The site on this DUF4258 domain-containing protein posed a mixed chemical problem. Its exposed aromatic rings lay among acidic and basic side chains, so a binder had to cover nonpolar surface while accommodating charges of both signs. The binder was a 118-residue nanobody, numbered here sequentially rather than by an antibody scheme.

Target sequence: MTHIIRAHNIDYIVRVHALDNMRERFISDELVIKTLEEGELIEQAHGNDLCELHYFDDYFQEIVVIRVAVNEPQKAIITVIDDTRPKKE

Starting design: QVKLEESGGGLVQAGGSLRLSCAASGRTSGIKVMGWFRQTPGKERELVAAIYLYDGTTHYADSVKGRFTISRDNAKSTVYLQMNSLKPEDTAVYYCAAKVRGLRDNYWGPGTQVTVSS

In silico complex, binder last:
Amino acid sequence: MTHIIRAHNIDYIVRVHALDNMRERFISDELVIKTLEEGELIEQAHGNDLCELHYFDDYFQEIVVIRVAVNEPQKAIITVIDDTRPKKE
Amino acid sequence: QVKLEESGGGLVQAGGSLRLSCAASGRTSGIKVMGWFRQTPGKERELVAAIYLYDGTTHYADSVKGRFTISRDNAKSTVYLQMNSLKPEDTAVYYCAAKVRGLRDNYWGPGTQVTVSS
Repeated sequence: MTHIIRAHNIDYIVRVHALDNMRERFISDELVIKTLEEGELIEQAHGNDLCELHYFDDYFQEIVVIRVAVNEPQKAIITVIDDTRPKKE
Repeated sequence: QVKLEESGGGLVQAGGSLRLSCAASGRTSGIKVMGWFRQTPGKERELVAAIYLYDGTTHYADSVKGRFTISRDNAKSTVYLQMNSLKPEDTAVYYCAAKVRGLRDNYWGPGTQVTVSS
């Protein structure tokens, strides 16, 4: 079954690797959408855009860092990464 | 720091029900999400259900919607998976997982076998 995420009114096909990573890391579709719509474009290379979201989770008192790689010509989400750093004790 | 322990697996006929439990112990106050994954031999594990502990929001795989229910016991860090209308394709090892704030990797339980016979 093909998994699609709609962001910026564009339907992106989620590649298998990215979907597996989302599932492993408990990353929701909503967080991916937020990364694409509100995140910062930090890299463009070889047809891929890498977007990064930093947001403060007030309840857990942590900065959550999510990165999403999108191939814009193919409208495909290639990679989803939770890059949140460990909290210092 | 967090230890997860599943129970409730076993053998059941198609159409039957099982209830899985996952008890978390240790430093449980930082747990953000608990959920259930399942894995069959030769396949990657898949998310079955998750519950977000802040607000109780739940998520289900399409293949189990309407048949499985995830819930929690607020007094204990315990999460349940009620599995109804079981099918042979639900046969798998079921793993409990917990995402803890400040960590990338989940904590995982050792897994419990669920076998659904036709």

In the starting complex, binder residues V33, F37, L47, A50, A97, K99 and N106 surrounded target F26. Binder K32 and R101 lay against a second ring, target F60, while salt bridges joined binder K32, R45 and K99 to target E62, E24 and D82, respectively.

All structures and outcomes described here were predictions, untested by experiment. Each mutant was made from the best design so far, and its mutations were carried forward only where stated. Residues belong to the binder unless assigned to the target.

## Mutant 1: positions 29 and 106

The mutant combining S29->L and N106->I was predicted to bind more weakly than the starting design. S29 in CDR1 had only grazed target F60, whereas N106 in CDR3 had hydrogen-bonded to the backbone of target E24 and touched target F26. Isoleucine cannot make that side-chain bond, but with paired mutations and no reliable model of the complex, the cause remained uncertain.

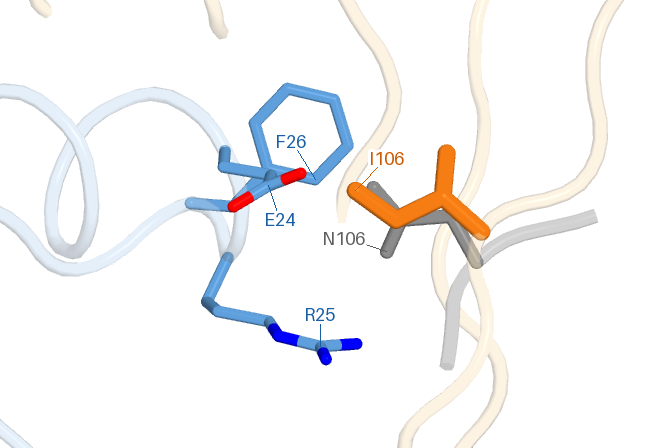
N106->I beside target E24, R25 and F26, with the old side chain gray, the new one orange and target residues blue. Throughout, dashed lines are the polar contacts of just the one model drawn; some don't hold up in repeat predictions, and the text doesn't count them.

## Mutant 2: positions 101 and 103

Benchmarked against the starting design, R101->A with L103->R ranked higher for predicted binding. A101 still touched target F60 but no longer held a positive charge near target K87. R103 formed a salt bridge with target E89 where leucine had lacked a steady partner, and G102 gained a backbone hydrogen bond with target K87. Either change in charge could have helped, and both mutations were carried forward.

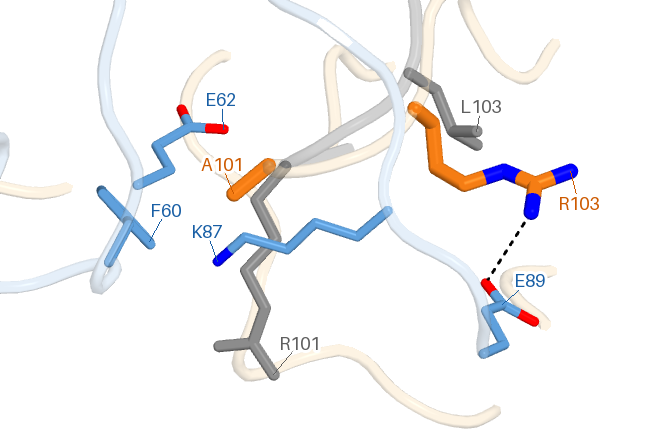
R101->A and L103->R with target F60, E62, K87 and E89.

## Mutant 3: position 32

The K32->R mutant was expected to associate less readily than the best design so far. Arginine preserved the contacts with target F60 and E62 and added a salt bridge to target D57, but K99 lost its hydrogen bond to the backbone of target R25. The larger group may have shifted the fit elsewhere.

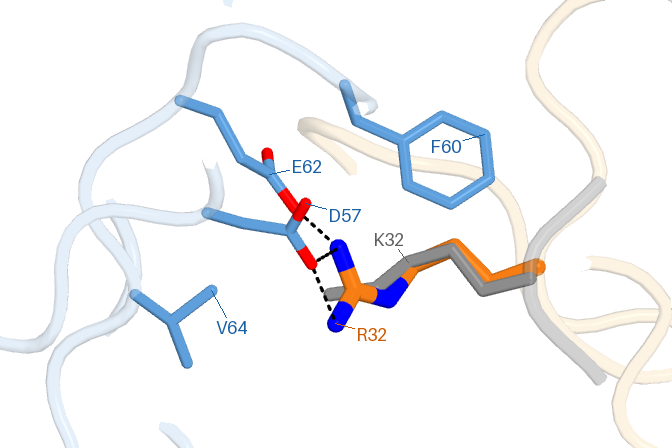
K32->R with target D57, F60, E62 and V64.

## Mutant 4: positions 99 and 101

Together, K99->R and A101->D were predicted to weaken binding greatly. K99 had engaged target R25, F26 and D82, and A101 had rested on target F60, but the mutant could not be placed with confidence. A carboxylate beside that ring may have been costly, as may the extra bulk at position 99.

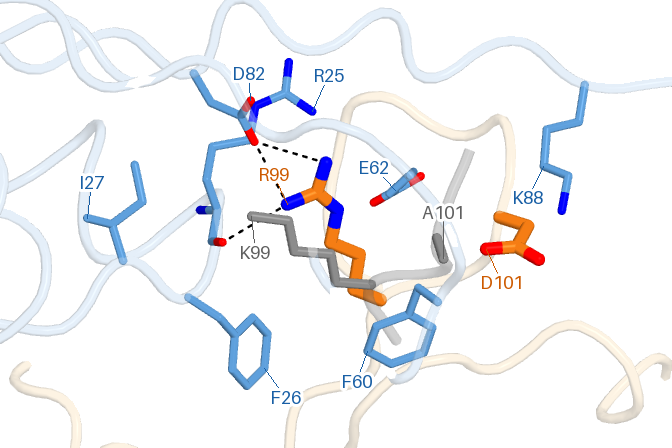
K99->R and A101->D with target R25, F26, F60, E62 and D82.

## Mutant 5: positions 99 and 101

Against the best design so far, K99->R with A101->R ranked lower for computed binding. R99 retained lysine's partners, while R101 hydrogen-bonded to the backbone of target F60 but returned a positive charge near target K87. Despite gains elsewhere, the bond from G102 to target K87 disappeared. The setback was milder than in the preceding mutant, suggesting that position 101 tolerated aspartate even less than arginine.

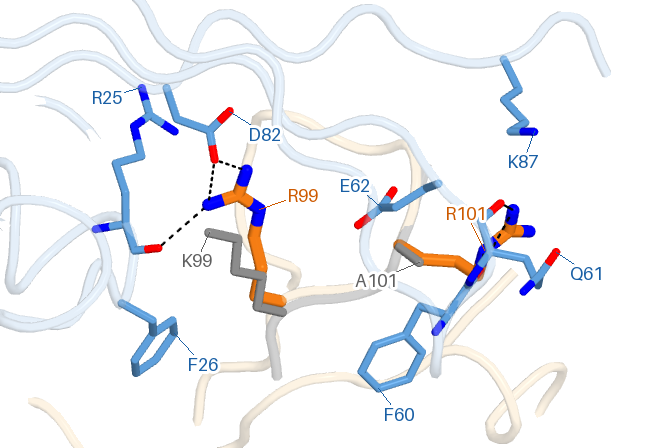
K99->R and A101->R with target R25, F26, F60, D82 and K87.

## Mutant 6: positions 53 and 54

With L53->F and Y54->R in CDR2, the nanobody was predicted to associate more readily than the best design so far. R54 kept tyrosine's contact with target Y59 and added salt bridges to target D57 and D58. Neither residue at position 53 made steady contact. Charge pairing offered a possible explanation, although the two effects were not separated. Both mutations were retained.

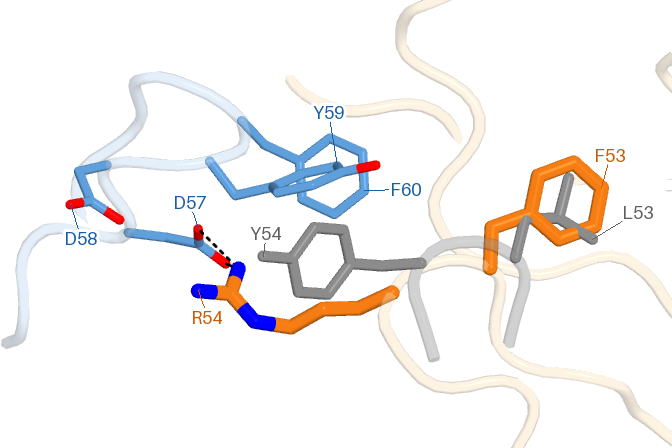
L53->F and Y54->R with target D57, D58, Y59 and F60.

## Mutant 7: position 97

The A97->I mutant was expected to show weaker binding than the best design so far. Isoleucine still met target F26, but F37 lost contact with target R23 and E24, and Y52 lost its hydrogen bond to the backbone of target F26. The branched side chain probably wedged the surfaces apart.

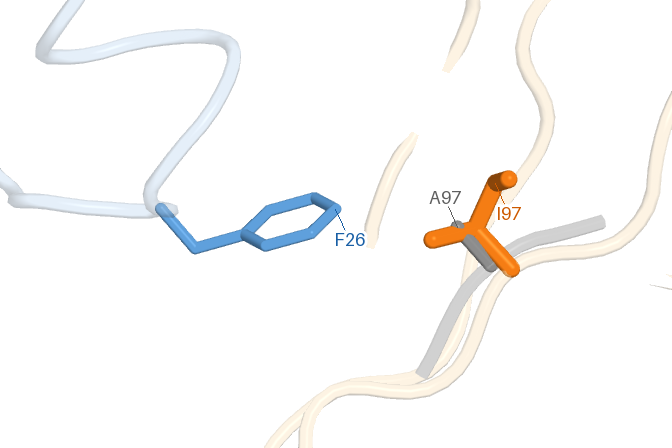
A97->I beside target F26.

## Mutant 8: position 106

Compared with the best design so far, N106->F ranked far lower for predicted binding, and no dependable complex emerged. Phenylalanine might seem a natural neighbor for target F26, but it could not reproduce asparagine's hydrogen bond to the backbone of target E24 and may have been too large.

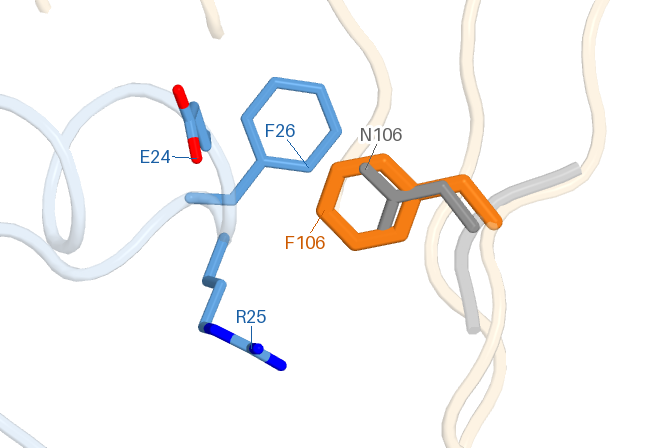
N106->F with target E24, R25 and F26.

## Mutant 9: position 104

The R104->W mutant was modelled as associating less readily than the best design so far. Tryptophan lay against target R25 and D82, and contacts appeared elsewhere, but the backbone hydrogen bonds from position 104 to target R25 and from G102 to target K87 were lost. Added packing apparently did not compensate.

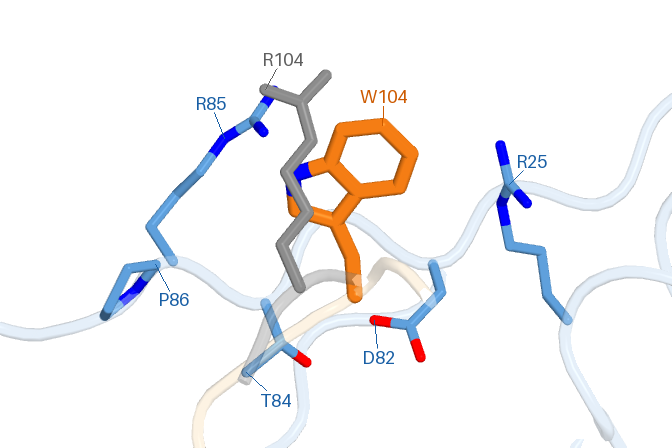
R104->W with target R25, D82, T84, R85 and P86.

## Mutant 10: position 32

The K32->N mutant was predicted to bind much more weakly than the best design so far, and its position on the target was unresolved. Lysine had laid its hydrocarbon stem against target F60 and paired its amine with target E62. Short, neutral asparagine was presumably suited to neither role.

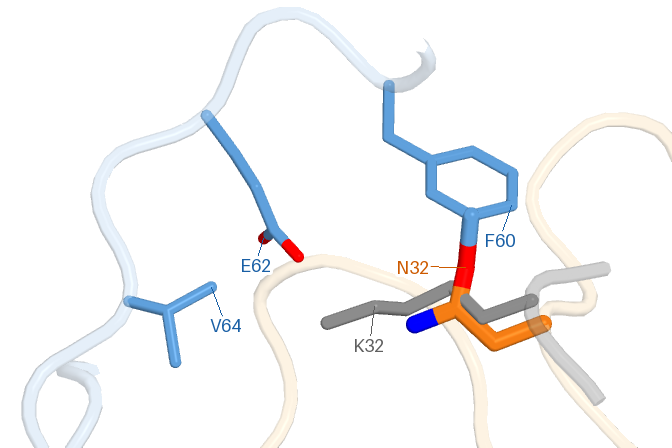
K32->N with target F60, E62 and V64.

## Mutant 11: position 106

Benchmarked against the best design so far, N106->R ranked far lower for computed binding. Arginine kept asparagine's contacts and formed a salt bridge with target E24, but R45 lost its own bridge to that residue, and the new charge lay near target R25. Preserving the hydrogen bond thus seemed insufficient when size and charge changed.

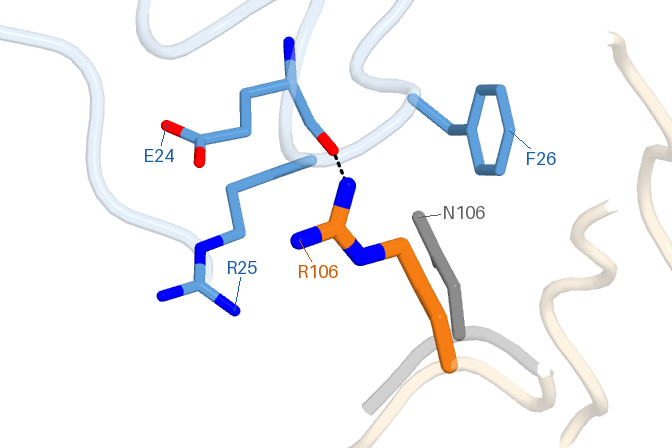
N106->R with target E24, R25 and F26.

## Mutant 12: position 52

The Y52->W mutant was expected to associate more readily than the best design so far. Tyrosine had hydrogen-bonded to the backbone of target F26, whereas tryptophan packed against that residue. Covering it with the broad indole ring was plausibly worth more than a polar bond that water could replace. W52 was carried forward.

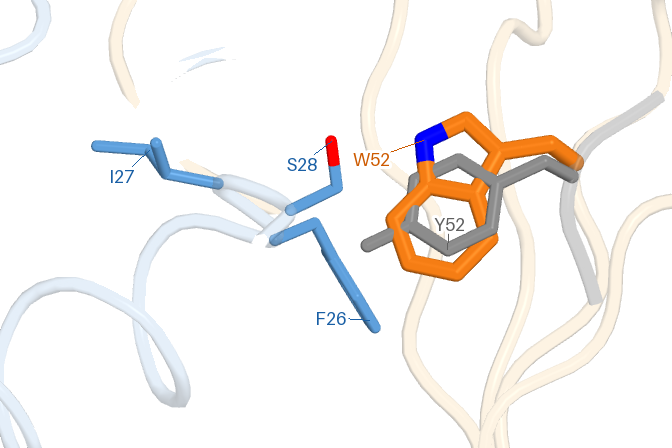
Y52->W with target F26, I27 and S28.

## Mutant 13: position 54

The R54->A mutant was predicted to bind on par with the best design so far. Alanine still touched target Y59 but gave up the salt bridges to target D57 and D58, which therefore seemed to contribute little. The gain in mutant 6 may instead have come from removing tyrosine or introducing F53. R54 stayed in place.

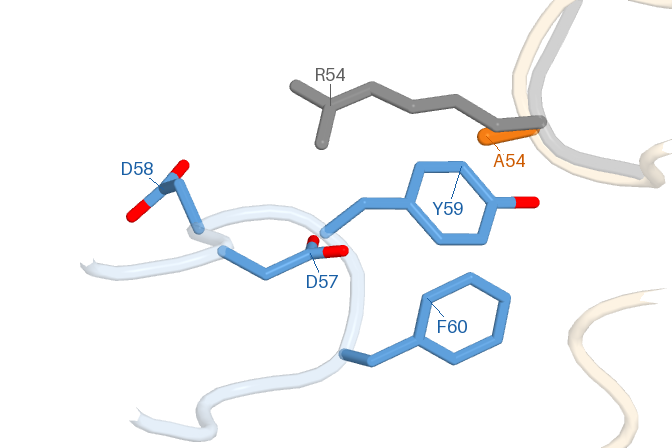
R54->A with target D57, D58, Y59 and F60.

## Mutant 14: position 59

Set against the best design so far, H59->F ranked about equally for predicted binding. Phenylalanine rested on target R23, which histidine had only brushed. Closer contact with this flexible side chain appeared to offer little, and H59 was kept.

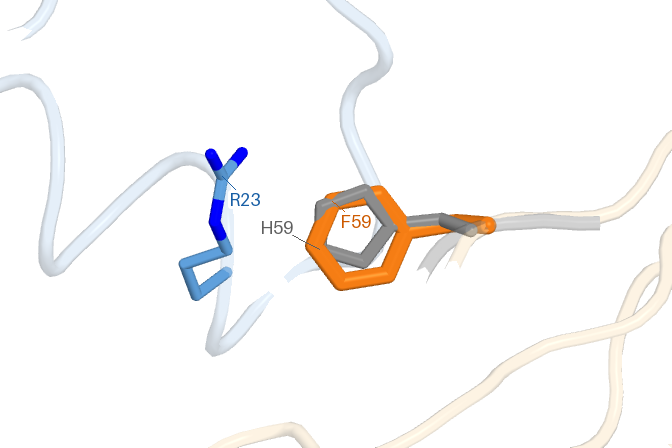
H59->F beside target R23.

## Mutant 15: position 35

The G35->Y mutant was computed to associate far less readily than the best design so far and gave no credible bound arrangement. Glycine had been just within reach of target F26, so tyrosine probably occupied space that the target's ring needed.

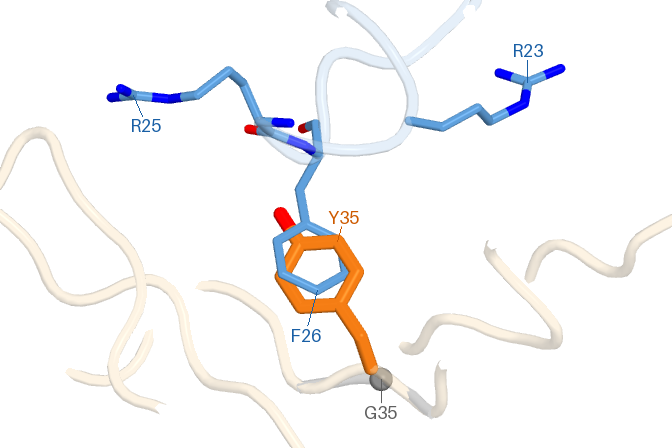
G35->Y laid onto the earlier design's pose, with target R23, R25 and F26.

## Mutant 16: positions 99 and 104

Combining K99->N with R104->Y was expected to weaken binding. N99 still touched target F26 but lacked lysine's bonds to target R25 and D82. Y104 kept the backbone hydrogen bond to target R25, while G102 lost its bond to target K87. Either mutation could have been responsible.

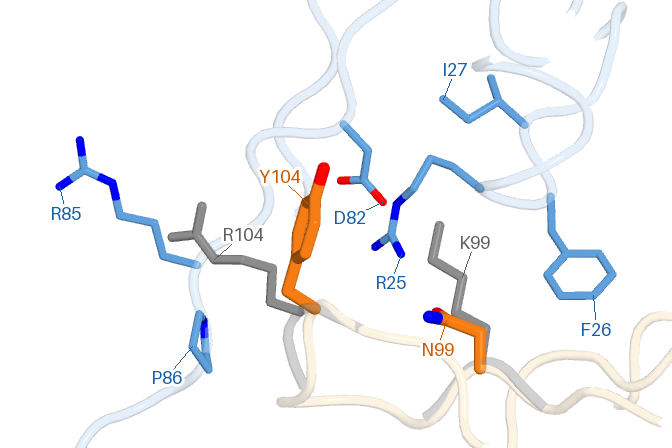
K99->N and R104->Y with target R25, F26, D82 and P86.

## Mutant 17: positions 104 and 106

Relative to the best design so far, R104->A with N106->Y ranked far lower for modelled binding. The original residues had hydrogen-bonded to target R25 and E24, respectively, and their replacements could not be located reliably. The result echoed other large residues at position 106, although A104 may have contributed.

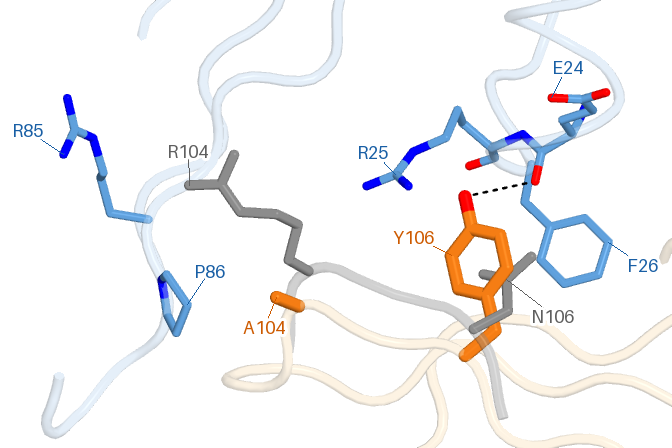
R104->A and N106->Y with target E24, R25, F26 and P86.

## Mutant 18: positions 31 and 50

The mutant carrying I31->V and A50->D was predicted to associate less readily than the best design so far. Position 31 remained marginal to target F60, while D50 brought a carboxylate against target F26. K99 gained a hydrogen bond to that residue's backbone, and R54 lost its bridge to target D58. Stripping water from aspartate was a plausible penalty, though it was not isolated.

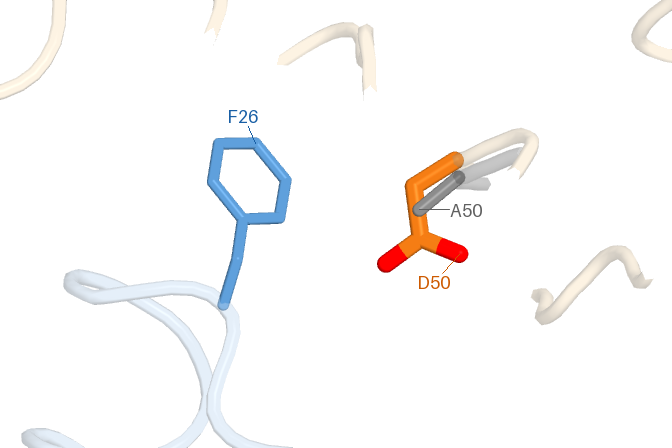
A50->D beside target F26.

## Mutant 19: positions 32 and 35

Together, K32->Q and G35->S were expected to give much weaker binding than the best design so far. Glutamine removed the charge that had paired with target E62, and serine may have crowded target F26. No trustworthy structure was obtained to distinguish these effects.

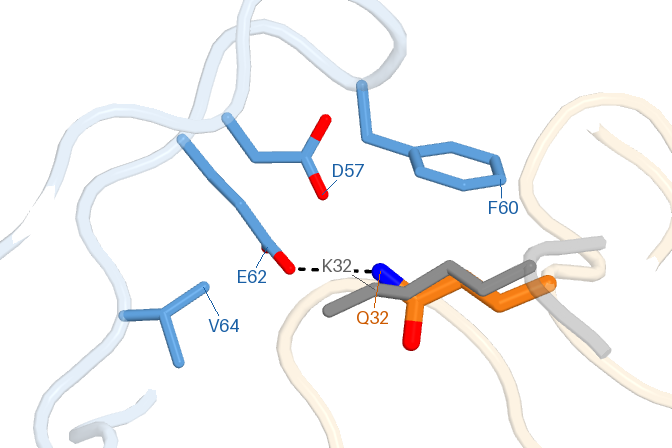
K32->Q with target D57, F60, E62 and V64.

## What the predictions favored

The best design overall was mutant 12, which carried Y52->W, L53->F, Y54->R, R101->A and L103->R. Its interface was modelled with confidence, and it ranked far above the starting design for predicted binding.

Final design: QVKLEESGGGLVQAGGSLRLSCAASGRTSGIKVMGWFRQTPGKERELVAAIWFRDGTTHYADSVKGRFTISRDNAKSTVYLQMNSLKPEDTAVYYCAAKVAGRRDNYWGPGTQVTVSS

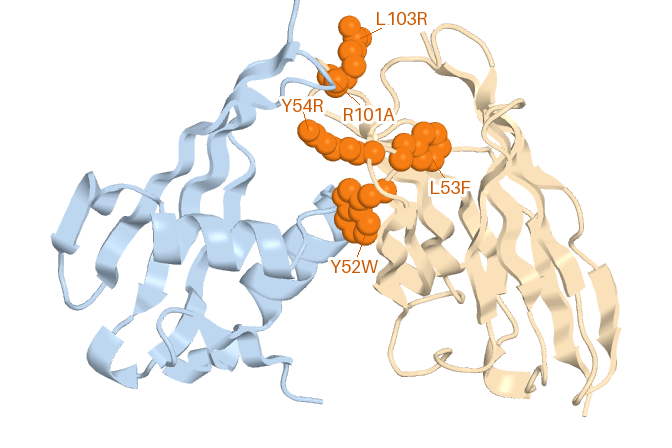
The final complex, with the target pale blue, the binder pale orange and side chains that differ from the start as orange spheres.

The predictions favored a close, largely nonpolar pocket for target F26, with V33 and the aromatic F37 and W52 around it, and small residues at positions 35, 50 and 97. They preferred lysine at positions 32 and 99, each touching a ring while pairing with target E62 or D82, and compact, neutral asparagine at 106 to meet the backbone of target E24. Elsewhere in CDR3, they favored a small neutral residue at 101 together with arginine at 103, and a loop whose backbone could bond to target R25 and K87. Positions 54 and 59 were more permissive.

The changes to avoid, on this computed evidence, were added bulk or negative charge at the small pocket positions, replacement of either lysine or of N106, and positive charge beside target K87. New contacts were generally not rewarded when they displaced established ones elsewhere in the interface.